Mutational analysis of a nanobody against an archaeal PqqD family protein

The target was a PqqD family protein from Archaea: MLLKREDEKIIIRRGMVGNDMDGTPLLINGRGEAYRVNDTAVSLWNMCNGITFEDLYLEVLRISSGDEDDVRKSLEKMVKQFHKISVVEMKEMGRGNGGPSADRRPGMQT

The starting nanobody, numbered sequentially along its chain, was: QVQLQESGGGLVQPGGSLRLSCAASGFSILFYDMYWVRQAPEKGLEWVSTITALGGTTYYKDSVKGRFTVSRDNAKNTLYLQMNSLKPEDAAQYYCAKDPFIEPASEPRSLSRGQGTQVTVSS

A model of the two together, with the target as the first chain:
């Protein structure tokens, strides 16, 4: 089923993942600024493959042991942090141009 | 603003039990892997237990498996360590800790842990 929304934005990861010398994950934005992150941050960032916030929230909720409202609020803060450090962009989703469900967006970035 | 406050330590006999608590403020523990670490006098920090974010998978140092249980209550923003069958070698200052979610790699690492709570096991 395609999600339809009037003013939804999609969240698209930017930059790359790396590791520092002790194995700590890094997210590196398009300006070459590196940020140490935890494994959960990398997982969430990888899920930002052209996904709406609502779909990201539903996926996180499915695997989470947290309360629905707490999960939503915390995830909003995390996505805002990603945006603040320029490792995601938020774009308006064009009307009616969503891809087929069989073409998963996670495989579209390297 | 970010604070972790450990409590529940004390004096216990070998074989006894204690439950440690770690109250978090200034952030939500939901998206953080949380850790218990300990330090005995004149020793380095020793990892004890991990509980992962979201799904809550738990891991333990071999010497505490079956005796210690880590858990979290996301609604109370609190991490717990239930310690059973305590041994003299478990005596230490216990700290809860978290990895940063995001911090600039150009800055020194910021370790977030509390001041700890002392566990003493008398023989």
């Amino acid at each position: 089923m395609l999600l339809k929304r009037e003013d939804e934005k999609i969240i698209i990861r930017r930059g790359m993942v790396g590791n520092d010398m002790d194995g700590t994950p890094l997210l590196i934005n398009g300006r070459g600024e590196a940020y140490r992150v935890n494994d959960t941050a990398v997982s969430l960032w990888n899920m930002c493959n052209g996904i709406t916030f609502e779909d990201l929230y539903l996926e996180v909720l499915r695997i989470s042991s947290g309360d629905e409202d707490d999960v939503r609020k915390s995830l909003e803060k995390m996505v805002k942090q990603f945006h603040k450090i320029s490792v995601v962009e938020m774009k308006e989703m064009g009307r009616g141009n969503g891809g087929p469900s069989a073409d998963r967006r996670p495989g579209m970035q390297t | 603003q970010v604070q972790l406050q450990e409590s529940g330590g004390g004096l216990v006999q070998p074989g006894g039990s204690l439950r440690l608590s770690c109250a978090a403020s200034g952030f939500s523990i939901l998206f953080y892997d949380m850790y218990w670490v300990r330090q005995a006098p004149e020793k380095g920090l020793e990892w004890v237990s991990t509980i992962t974010a979201l799904g809550g998978t738990t891991y333990y140092k071999d010497s505490v498996k079956g005796r210690f249980t880590v858990s979290r209550d996301n609604a109370k923003n609190t991490l717990y360590l239930q310690m059973n069958s305590l041994k003299p070698e478990d005596a230490a200052q216990y700290y809860c800790a978290k990895d940063p979610f995001i911090e600039p790699a150009s800055e020194p690492r910021s370790l977030s842990r509390g001041q700890g709570t002392q566990v003493t096991v008398s023989s």

All structures and binding effects were computed rather than measured, and may be mistaken.

The first step, D33M+R109A, was strongly disfavored by the calculation. In the starting nanobody, CDR3 residue R109 formed a salt bridge with target D22, hydrogen-bonded to T24 and lay against R36 despite their like charges, while D33 in CDR1 only grazed target N38 and T40. Alanine could not supply arginine's polar contacts, but the variant gave no reliable complex in which to separate the two effects.

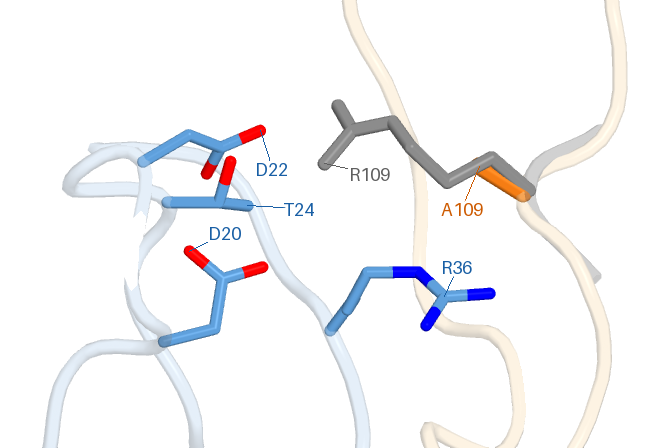
R109A beside target D20, D22, T24 and R36, with the old side chain gray, the new one orange and target residues blue. The close-ups each come from a single predicted structure, whose polar contacts are dashed; a bond that most other predictions lack is treated as absent in the text.

F101W+R109D also came out far behind the starting design in the prediction. CDR3 residue F101 had rested on a hydrophobic patch of target A41, L44, M78 and F82. Tryptophan may have crowded this patch, and aspartate may have repelled target D22, although the variant could not be placed with confidence.

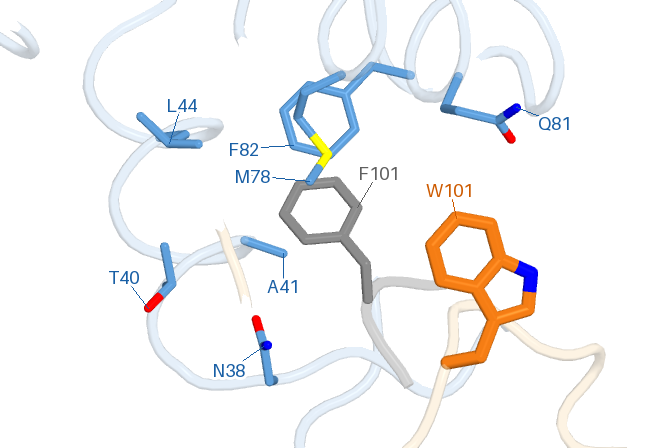
F101W among target A41, L44, M78 and F82.

With F31Q+P104W+R109N, the modelled interaction became much weaker. In the original complex, F31 of CDR1 contacted target L44, V60, S74 and M78, and P104 of CDR3 lay against target Y35. A polar amide on a largely nonpolar surface, a bulky replacement for proline and the lost charge at 109 were all plausible causes, with no dependable structure to distinguish them.

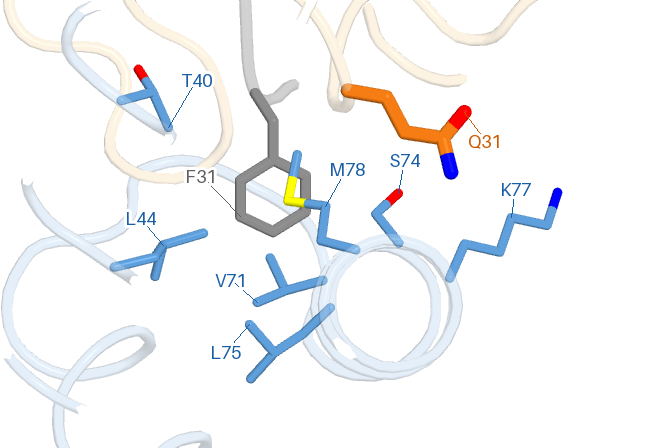
F31Q near target L44, V71, S74, L75 and M78.

The fourth step, D99E in CDR3, was strongly favored by the calculation and became the current lead. The mutation kept the negative charge and added one methylene. Aspartate had only brushed target N38, and glutamate held no persistent contact, while binder I102 and E103 lost their packing with target V37 and R36, respectively. The contacts did not explain the gain.

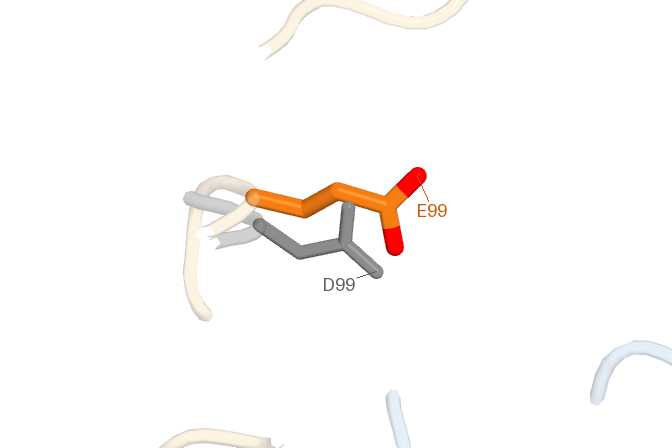
D99E, with the previous binder superimposed on the new pose.

Added to this lead, G55R in CDR2 was predicted to weaken binding substantially. Glycine had no lasting contact, and arginine reached target I63 only marginally. Although CDR3 gained some packing, the backbone of binder F31 lost its hydrogen bond to target N38, suggesting that the larger residue shifted the fit elsewhere.

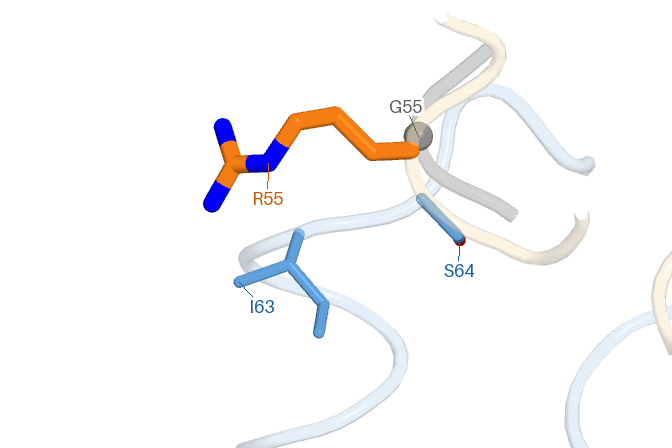
G55R near target I63 and S64, with the previous binder overlaid on the new pose.

D33N+G55R+F101V was computed to be highly unfavorable. Binder N33 remained at the fringe of target N38, and R55 found no stable partner. Whereas F101 had covered target A41, M78 and F82, the smaller valine reached only M78, and the backbone of binder P104 lost its hydrogen bond to target R36. Reduced hydrophobic coverage may have contributed in this combination.

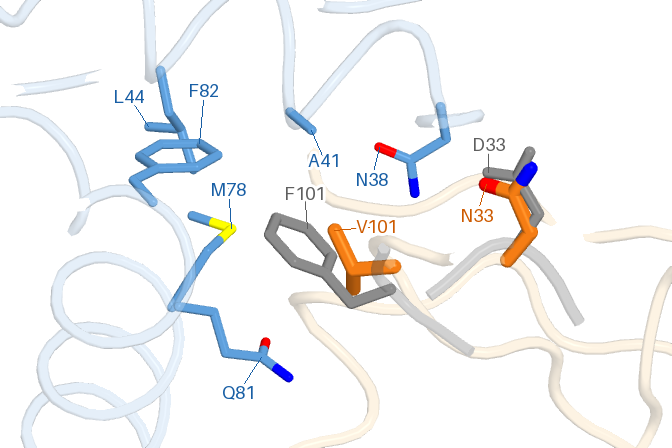
F101V and D33N with target N38, A41, M78 and F82.

In the seventh step, T57Y+L111A came out behind the current lead in the prediction. Neither position, in CDR2 and CDR3 respectively, engaged the target consistently before or after mutation. Binder L30 lost contact with target S64 while CDR3 gained packing with target T24, R36 and V37, so the cost was presumably indirect.

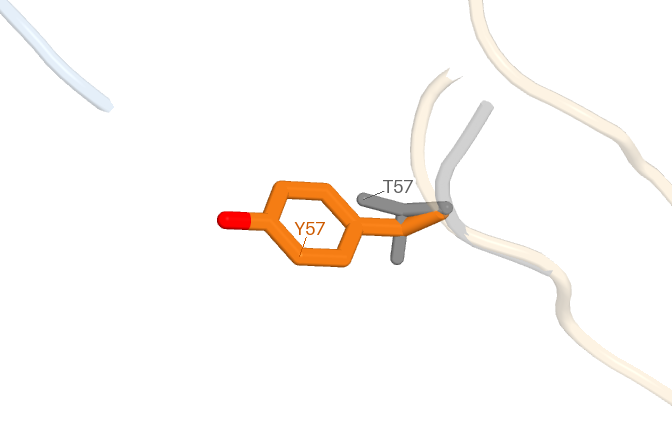
T57Y, with the previous binder aligned to the new pose.

R109P alone made the modelled interaction much weaker. Proline stayed against target R36 but gave up the salt bridge to D22 and the hydrogen bond to T24. In this background, those polar contacts apparently outweighed the packing that binder F101 and I102 gained with target L44 and V37.

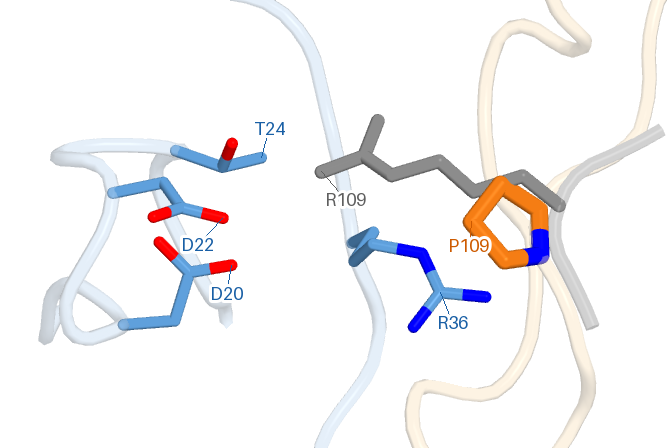
R109P beside target D20, D22, T24 and R36.

G26E+A105K+R109G was heavily disfavored by the calculation. In CDR3, K105 kept alanine's backbone pairing with target A34, added a salt bridge to D20 and leaned on L26. However, G109 retained none of arginine's contacts, E26 in CDR1 lost a marginal approach to target K77, and binder P104 lost its hydrogen bond to target R36. Any benefit from the lysine seemed to be overwhelmed.

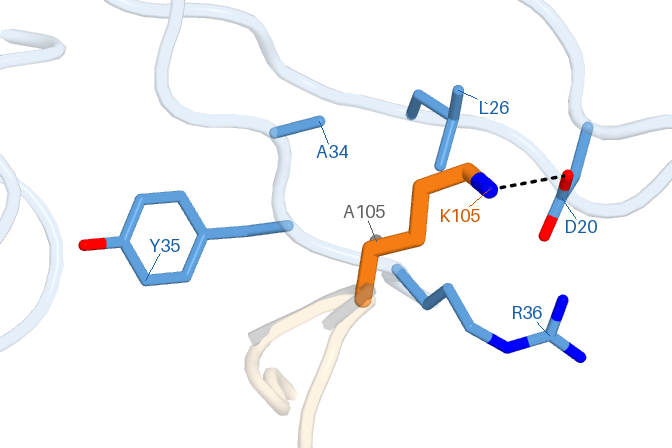
A105K with target D20, L26, A34, Y35 and R36.

The tenth step, R109P+S110T, fell far behind in the prediction. Proline again retained only the contact with target R36, and neither serine nor threonine at the neighboring CDR3 position engaged the target. Nothing evidently replaced the lost bonds to target D22 and T24.

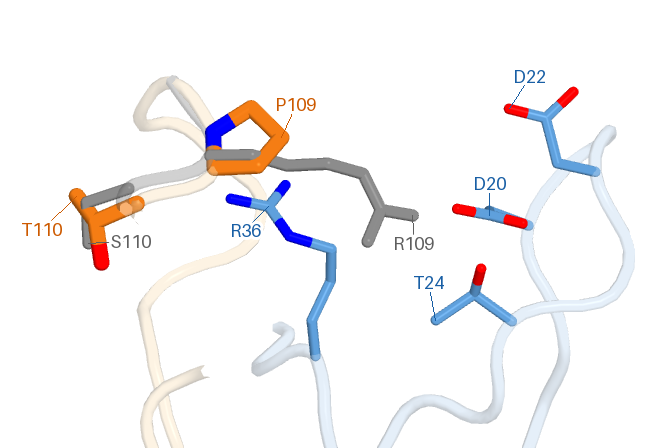
R109P and S110T near target D20, D22, T24 and R36.

G55R+R109P was predicted to weaken binding sharply. The pair reproduced the losses seen with each mutation alone: position 109 released target D22 and T24, and binder F31 lost its hydrogen bond to target N38. Binder R55 merely skimmed target I63, and extra CDR3 packing appeared insufficient to compensate.

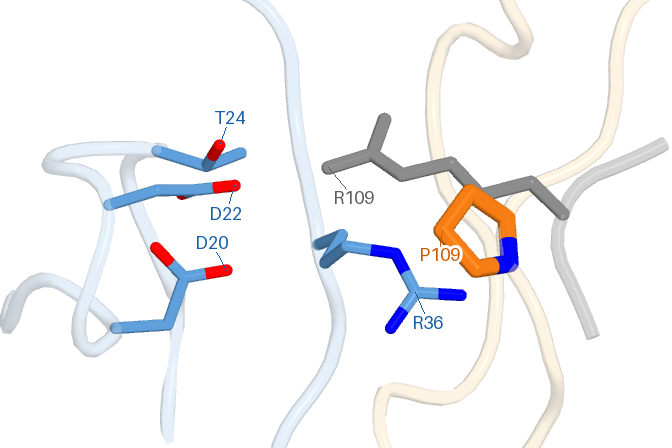
R109P in the double mutant, with target D20, D22, T24 and R36.

F31M was computed to be unfavorable. Methionine preserved contacts with target L44, V60, S74 and M78 but lost L75 and the backbone hydrogen bond to N38. Binder D33 gained a hydrogen bond to target T40 while approaching the like-charged D39. The rigid aromatic ring probably filled this site better than a flexible hydrophobic chain.

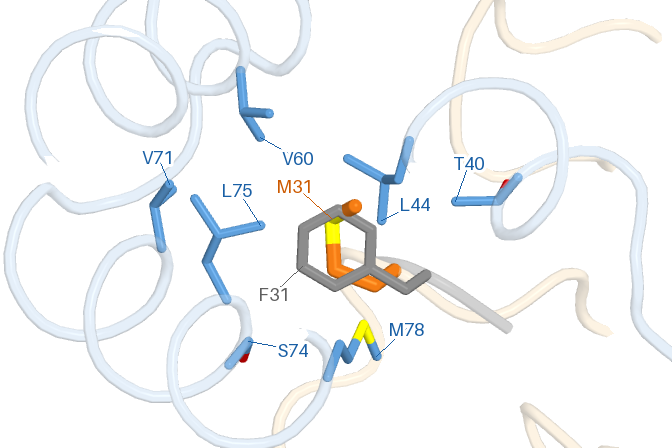
F31M among target L44, V60, S74, L75 and M78.

With D33N+G55R, the modelled interaction became weaker, leaving the D99E variant as the current lead. Neither new side chain settled against the target. Binder F31 exchanged target L44 for V71, and F101 gained L44 and a backbone hydrogen bond with N38. These mixed changes offered no clear explanation.

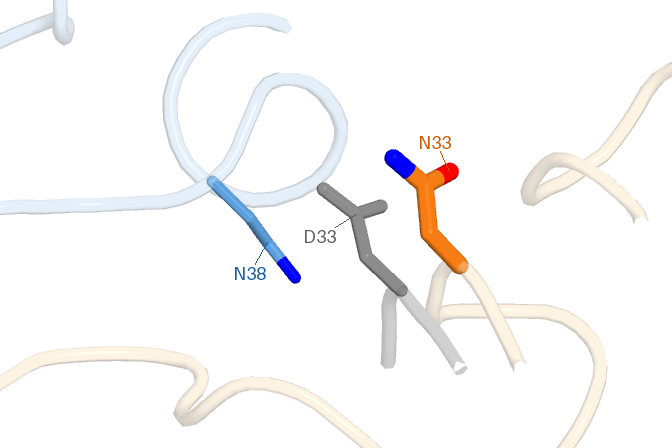
D33N beside target N38.

In the fourteenth step, G55R+F101V+R109P came out ahead in the prediction and was carried forward with D99E. Binder R55 now lay against target I63 and hydrogen-bonded through its backbone to I63 and S65. V101 withdrew from the hydrophobic patch, only grazing target R36 and V37, while P109 rested on R36. In CDR1, S28, F31 and Y32 gained contacts with target S74, T40 and N38, respectively, although some packing with target Y35, V60 and S64 was lost.

This variant differed from the strongly disfavored G55R+R109P only by F101V, yet valine had not rescued D33N+G55R. The smaller side chain may therefore have let the nanobody reseat toward CDR1 and CDR2 only in suitable company.

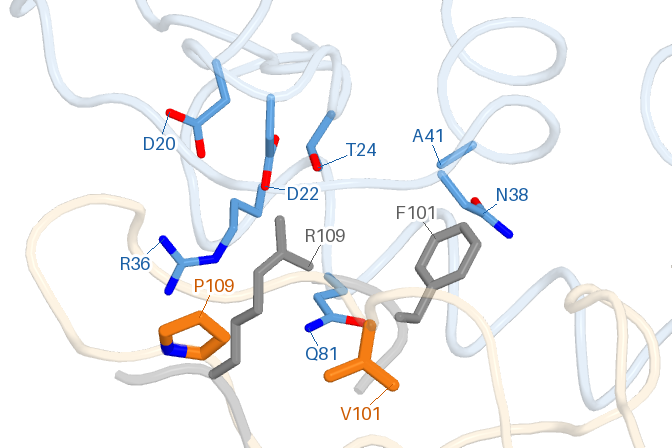
F101V and R109P with target D22, T24, R36, N38 and A41.

R55S+G56R left predicted binding essentially unchanged, and the current lead was retained. Serine lost the contacts of R55, but the adjacent CDR2 residue, previously a glycine at the edge of target S65, now hydrogen-bonded to S65 and the backbone of S64. Binder L54 and R72 lost bonds to target S65, while S28 and V101 gained bonds to target D70 and N38. Gains and losses appeared to cancel.

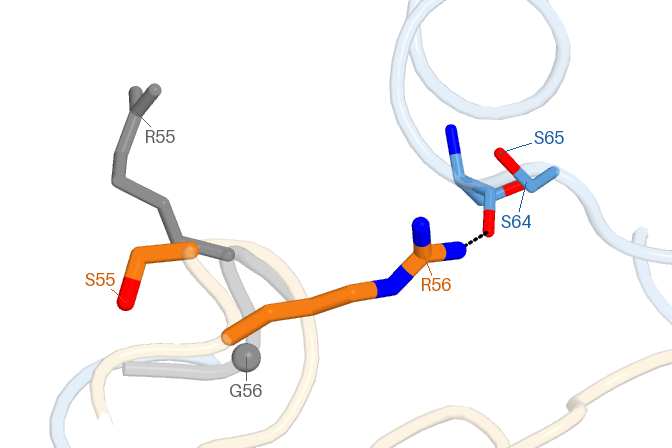
R55S and G56R near target S64 and S65, with the previous binder overlaid on the new pose.

L54F in CDR2 was strongly disfavored by the calculation. Leucine had contacted target T40 and I63 while its backbone hydrogen-bonded to S65. Phenylalanine kept T40 and reached V60 but lost I63 and S65, and binder R55 lost its backbone pairing with target I63. The larger ring likely displaced the loop from its backbone partners.

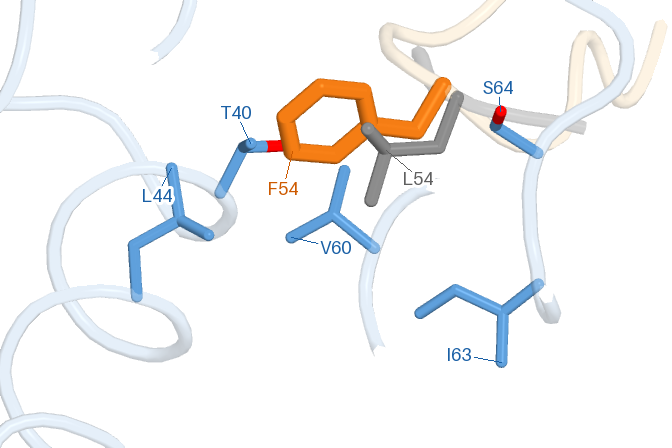
L54F among target T40, L44, V60, I63 and S64.

D33N+L111A was predicted to strengthen binding and became the current lead. Neither position maintained a target contact before or after the change, so the contacts did not account for the improvement. Each mutation had earlier appeared in disfavored combinations, and neither was tested alone.

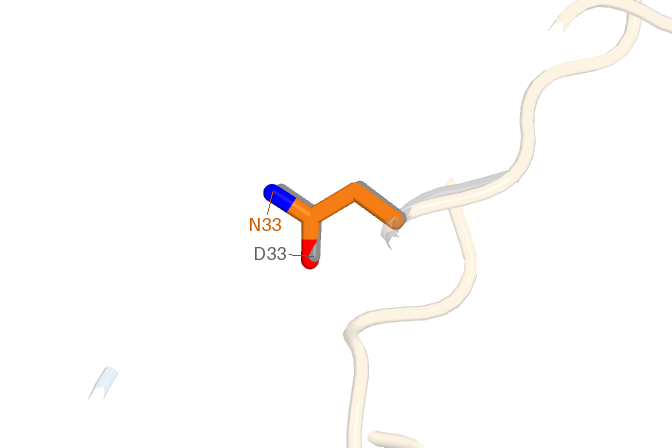
D33N in CDR1 of the nanobody.

The best design overall, D33N+G55R+D99E+F101V+R109P+L111A, came out far ahead of the starting nanobody in the prediction and had a confidently modelled interface. Its sequence was: QVQLQESGGGLVQPGGSLRLSCAASGFSILFYNMYWVRQAPEKGLEWVSTITALRGTTYYKDSVKGRFTVSRDNAKNTLYLQMNSLKPEDAAQYYCAKEPVIEPASEPPSASRGQGTQVTVSS

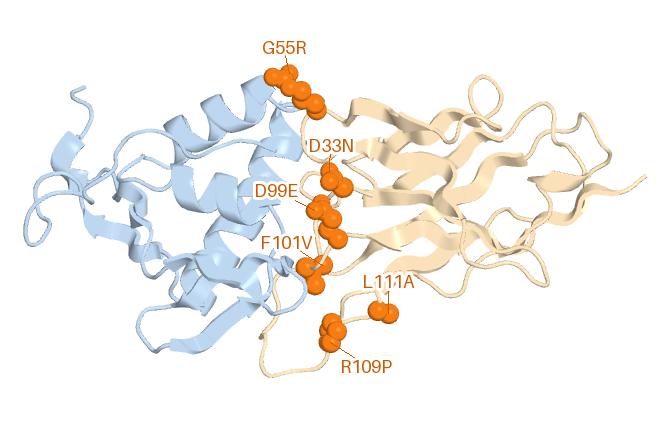
The final complex, with the target pale blue, the binder pale orange and side chains that differ from the start as orange spheres.

Overall, the predictions favored an aromatic residue at binder position 31, against target L44, L75 and M78, and leucine rather than phenylalanine at 54, with the CDR2 backbone bonded to target I63 and S65. In CDR3, they favored glutamate over aspartate at 99, which hydrogen-bonded to target N38 in the final model. The aliphatic I102 covered target V37, M78, Q81 and F82, while binder residues 103 to 105 followed the target strand from A34 to R36 through backbone hydrogen bonds, with the acidic E103 forming a salt bridge to R36.

The calculations argued against methionine at 31, extra bulk at 54, and introducing G55R or R109P alone. Every replacement of binder R109, the partner of target D22 and T24, was disfavored except proline accompanied by both R55 and the small V101, so those three mutations were favored as a set.